Q: The target is a LuxR-family bacterial regulatory protein from Enterobacterales: MKPFYINNLPAYYRLFPKLSKREIEILSMSCAGLDRNEIAIELNISVHTVNNHFNNAVTKYELKSLCKLKALFYFVINESRANSADGLSE

The starting design is a 92-residue minibinder: NDEIELRIKMLLDIQKLISFLINFMRSEGFLIPDEKELRRKMYEKIKKRGLKIIRRGDSEYLYNNLEQIADVIEDLVEIGEEMSEEAKRAMQ

Computed backbone of the complex, before any changes:
Amino acid sequence: MKPFYINNLPAYYRLFPKLSKREIEILSMSCAGLDRNEIAIELNISVHTVNNHFNNAVTKYELKSLCKLKALFYFVINESRANSADGLSE
Amino acid sequence: NDEIELRIKMLLDIQKLISFLINFMRSEGFLIPDEKELRRKMYEKIKKRGLKIIRRGDSEYLYNNLEQIADVIEDLVEIGEEMSEEAKRAMQ
Repeated sequence: MKPFYINNLPAYYRLFPKLSKREIEILSMSCAGLDRNEIAIELNISVHTVNNHFNNAVTKYELKSLCKLKALFYFVINESRANSADGLSE
Repeated sequence: NDEIELRIKMLLDIQKLISFLINFMRSEGFLIPDEKELRRKMYEKIKKRGLKIIRRGDSEYLYNNLEQIADVIEDLVEIGEEMSEEAKRAMQ
């Protein structure tokens, strides 16, 4: 069962080209409210592996913490979806 | 190429960004006792960075690449973290 599904993965790569598919999956699940144990279960990997993916993603964007990376990821993805038609109208 | 990727610019409403971050930090468990003061500090921080800002009607937008937006978000989250830590210490 796949309770968390990424639609339009290429759009994620366009916005965050340094992230791997696994890193996008884990960030998306975290922003949806899953904790690290829940993410590990969903992906059938160890929590250690989940932590490694988070650490790698944080390092790739030179941010000081996962919280800051989550804020960036969540905001940018939501803005991209909300403004896909370049929605600045007067 | 990384250089091509860094050239993509985003048009982001400043007040929407601030509101989003405050809600995000509350959902992450940060203690934010004075939202108005946090908004003020975040807005002042954005103004001090000297980034490209586009004014359209009554709205102000950041028009910058992802790397610059990441730096802004990091600064704003740090302001919220400082407020939360101060509030937690005051409760001890």

Where do they meet?

A: Mainly along a target helix bearing C67, A71, L72, Y74, F75 and V76. Nonpolar side chains, mostly from binder helices 2 and 4, cover this patch, while target K64, K68, K70 and E79 form salt bridges around it. Every structure and outcome here is a prediction, with no measurement behind it. Each candidate is compared with the parent, the best design so far.

Q: What happens with the binder mutations F24N and A70M together?

A: The candidate ranks far lower, and no reliable complex is predicted. In the parent, F24 on helix 2 lies against target C67, K70, A71 and Y74, and binder A70 on helix 4 meets target L72. Asparagine may cover too little, or methionine may crowd the interface; their effects cannot be separated.

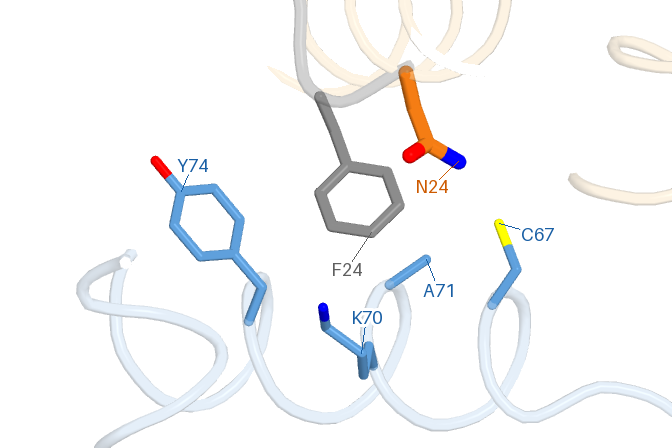
F24N is shown by target C67, K70, A71 and Y74, with the old side chain gray, the new one orange and target residues blue. Dashes in these pictures mark polar contacts in a single prediction; the text follows the consensus of the predictions, so the two can differ.

Q: What about E78W, on helix 4?

A: It is predicted to be very damaging, leaving the binder's placement uncertain. The glutamate pairs with target K64 and K68, salt bridges that a neutral tryptophan cannot make.

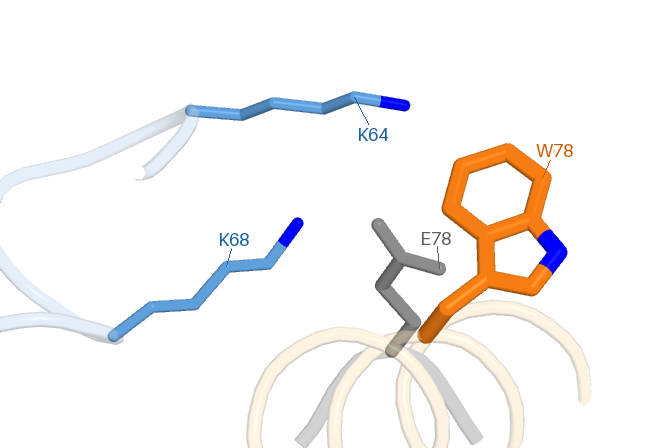
E78W is shown with target K64 and K68.

Q: And E74D, one turn away?

A: Computed binding goes down sharply. Binder E74 touches target L63, hydrogen-bonds to the K64 backbone and pairs with K68. Aspartate keeps the charge but is one carbon shorter, so length may matter, though there is no dependable structure to check.

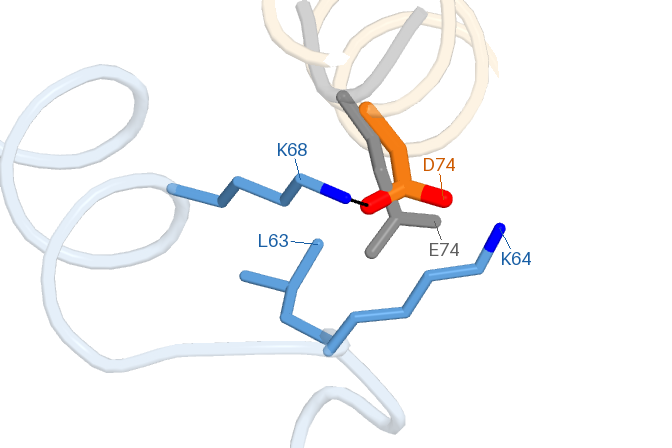
E74D appears beside target L63, K64 and K68.

Q: How does E28D fare on helix 2?

A: It ranks far lower, without a well-defined binding mode. The parent's E28 forms a salt bridge with target K70, which a shorter acid may struggle to reach.

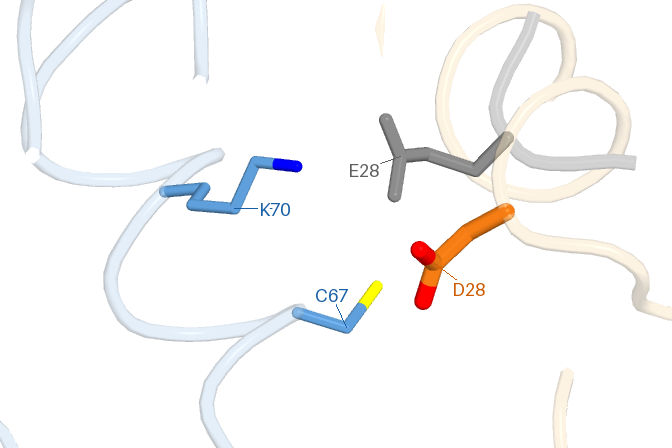
E28D is drawn with target C67 and K70.

Q: And E28Q?

A: This too is predicted to be very damaging, with no trustworthy pose. Glutamine keeps the length but drops the charge. Together, the two mutations suggest that pairing with target K70 takes both.

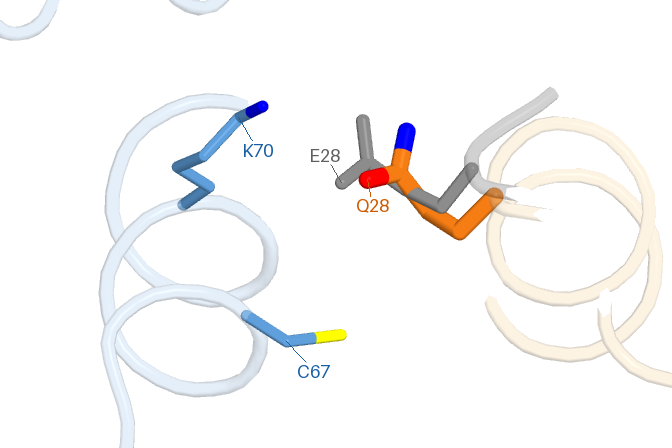
E28Q is drawn with target C67 and K70.

Q: What do E5Y on helix 1 and L11Y on strand 1 do together?

A: The pair ranks lower. Position 5 still touches target P17, and position 11 has no stable target contact either way. Elsewhere, binder I73 gains target F75, binder L12 loses target E79, and target K68 trades its salt bridge with binder E74 for one with E81. These mixed shifts single out neither mutation.

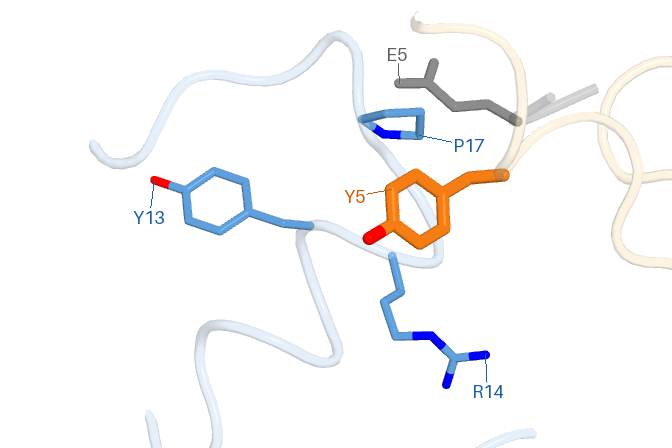
E5Y appears near target Y13, R14 and P17.

Q: What if the charge is reversed with E78K?

A: Computed binding goes down steeply, and the complex is poorly defined. A positive side chain replaces the acid facing target K64 and K68, plausibly turning attraction into repulsion.

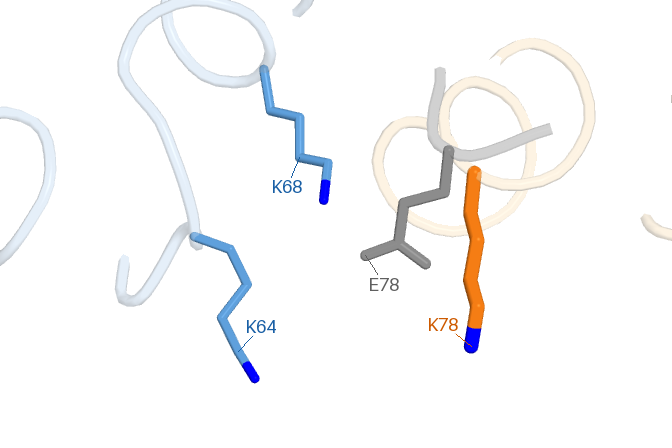
E78K is shown with target K64 and K68.

Q: How about E28D combined with I69V?

A: That candidate ranks far lower, again with uncertain placement. Binder I69, on helix 4, only grazes target L72 in the parent. Shortening the partner of target K70 is very costly by itself, so little can be said about valine.

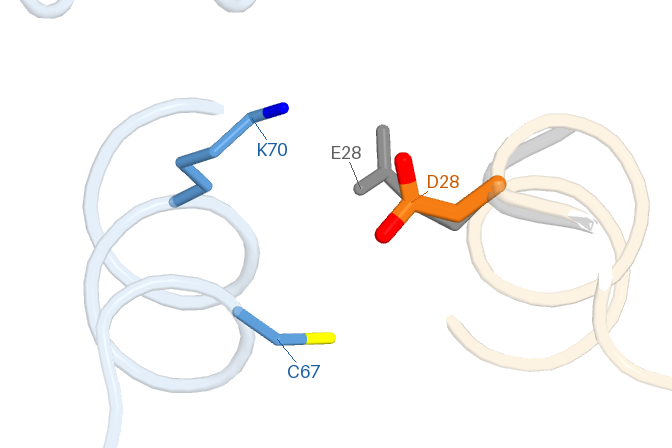
E28D, laid onto the parent's pose, is shown with target C67 and K70.

Q: What does D71K do on helix 4?

A: It ranks higher and becomes the parent. Neither residue holds a steady contact with the target. Binder L12 also loses target E79, and binder E74 its salt bridge to target K68, so the contacts do not explain the gain.

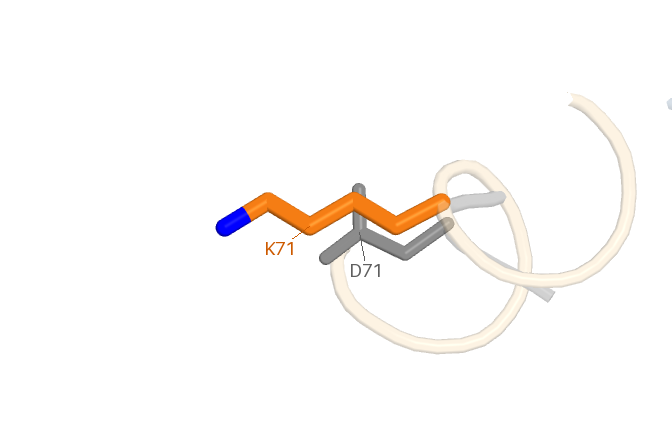
D71K is shown with no target residue close enough to draw.

Q: With K71 in place, what about F20M and E78D?

A: Together they are predicted to be very damaging. On helix 2, position 20 keeps target F75 but exchanges Y74 for N78, while the shorter acid at 78 keeps target K68 and loses K64. Either loss could matter. Added contacts from binder L12, I73 and E74, to target E79, F75 and K68 respectively, apparently do not compensate.

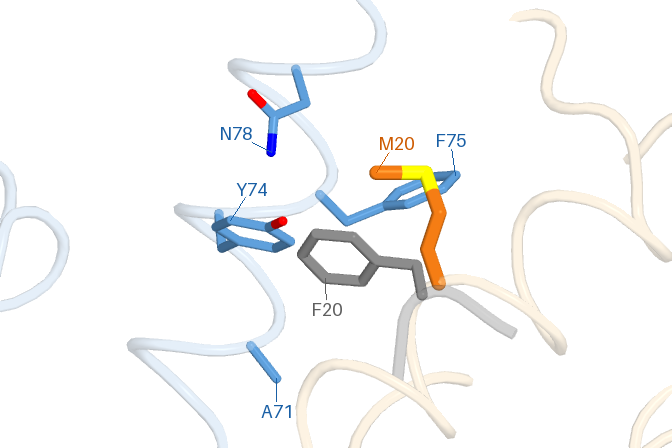
F20M appears among target A71, Y74, F75 and N78.

Q: And L12I, on strand 1?

A: Computed binding goes up, so I12 joins K71 in the parent. Both isomers rest against target F75. Isoleucine branches nearer the backbone and generally suits strands, which may help, but the unchanged contact offers no explanation.

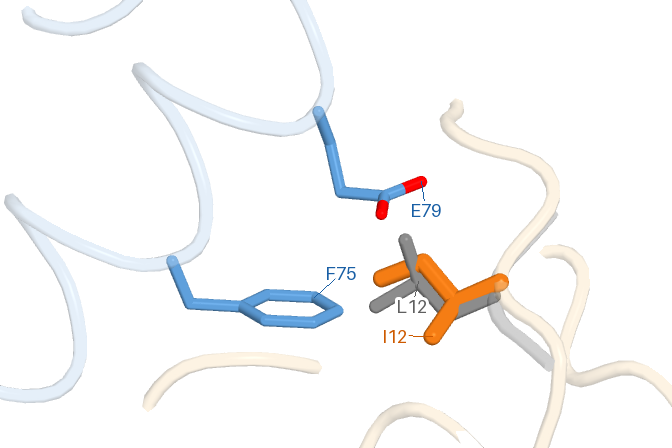
L12I is drawn with target F75 and E79.

Q: What comes of F20P?

A: It ranks lower. Proline keeps target F75 but loses Y74. Binder K16 also parts from target E79, and binder E78 loses its salt bridge to target K68. Removing the aromatic ring probably costs packing, and proline may distort helix 2.

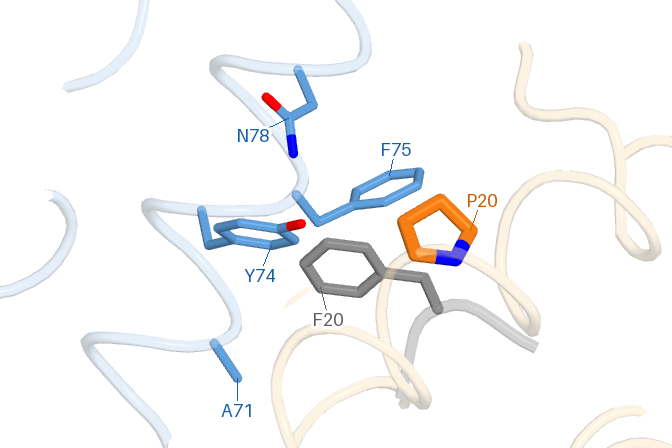
F20P appears among target A71, Y74, F75 and N78.

Q: How does E74D behave on this parent?

A: It is predicted to be damaging, though less so than before. Aspartate retains the contacts with target L63, K64 and K68, including the backbone hydrogen bond, and adds salt bridges to both lysines. However, binder E78 loses target K68, so the shorter acid may gain its pairings at a neighbour's expense.

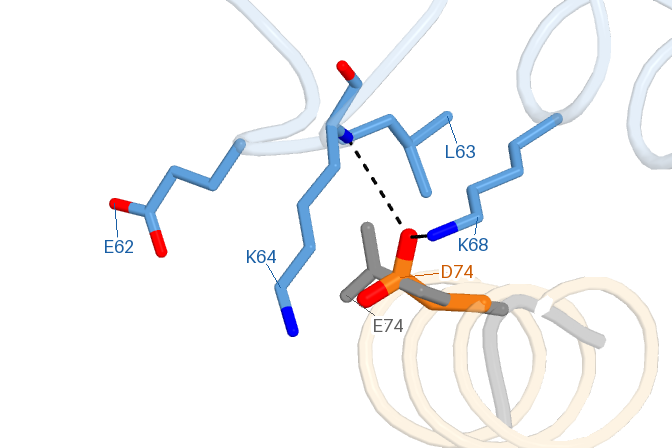
E74D is shown beside target E62, L63, K64 and K68.

Q: And an aromatic ring there, E74F?

A: Computed binding goes far down. Phenylalanine touches target L63, K68 and L72, but its ring cannot hydrogen-bond to the K64 backbone. Binder M10 and K16 lose target V76 and E79, while binder L66 and E81 pick up target L15 and S65, suggesting that the whole binder shifts.

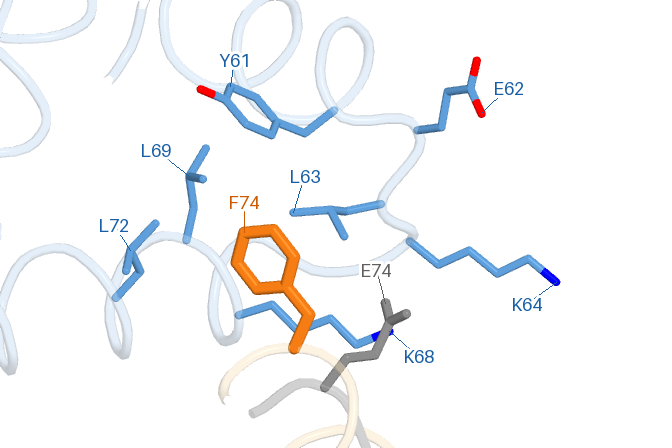
E74F is shown among target Y61, E62, L63, K64, K68, L69 and L72.

Q: What about E78W on this parent?

A: It ranks lower. Tryptophan merely brushes target K68, where glutamate pairs with both K64 and K68. Bulk seems a poor substitute for charge here.

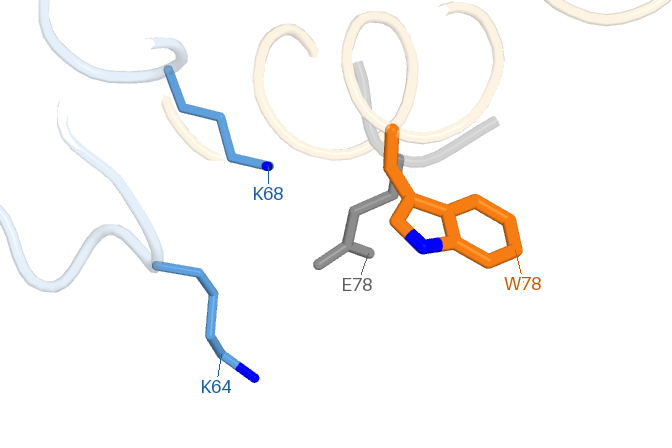
E78W appears next to target K64 and K68.

Q: What do E67M and E74Q do together on helix 4?

A: They are predicted to be advantageous, and both are kept. Binder E67 has no lasting target contact, whereas methionine lies against target Y61 and E62. Glutamine preserves the packing on target L63, K64 and K68 and the backbone hydrogen bond, although binder E78 loses its salt bridge to K68. The added packing may help, but neither mutation is tested alone.

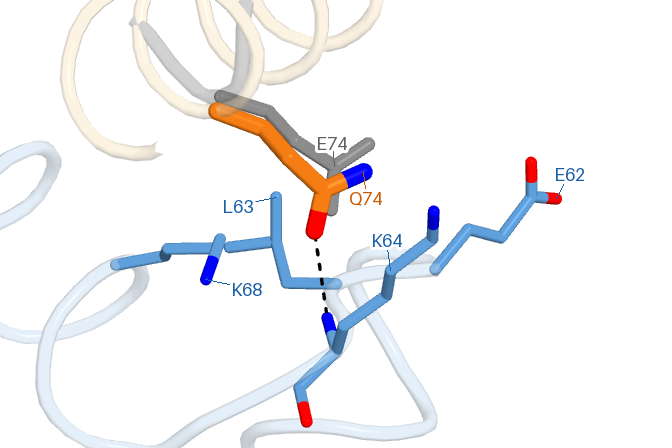
E74Q is shown beside target E62, L63, K64 and K68.

Q: Which candidate is best overall?

A: The one carrying L12I, E67M, D71K and E74Q, which ranks far higher than the start and has a confidently predicted interface. Its sequence is: NDEIELRIKMLIDIQKLISFLINFMRSEGFLIPDEKELRRKMYEKIKKRGLKIIRRGDSEYLYNNLMQIAKVIQDLVEIGEEMSEEAKRAMQ

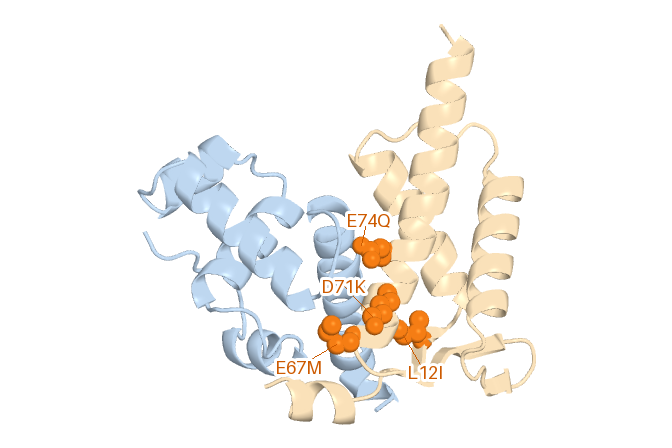
The whole final complex shows the target in pale blue, the binder in pale orange and side chains differing from the start as orange spheres.

Q: What does this target want from a binder?

A: The predictions favor a nonpolar centre. Binder I12, L17 and F20 gather on target F75, and binder F20 and F24 cover target Y74. Isoleucine is preferred to leucine at 12, and phenylalanine looks best kept at 20 and 24, although 24 is changed only in a pair. Binder A70 and I73 meet target L72, and binder M67 extends the packing to target Y61.

Around that centre, they favor glutamate at binder 28 and 78, facing target K70 and K64. In the final model, binder K16 also pairs with target E79, binder E81 with target K68, and binder D2 and E5 with target K18. At binder 74, the length of glutamate or glutamine and a hydrogen bond to the target K64 backbone appear to matter more than charge.

They disfavor shortening or neutralizing binder E28, tryptophan or lysine at 78, aspartate or phenylalanine at 74, and proline at 20.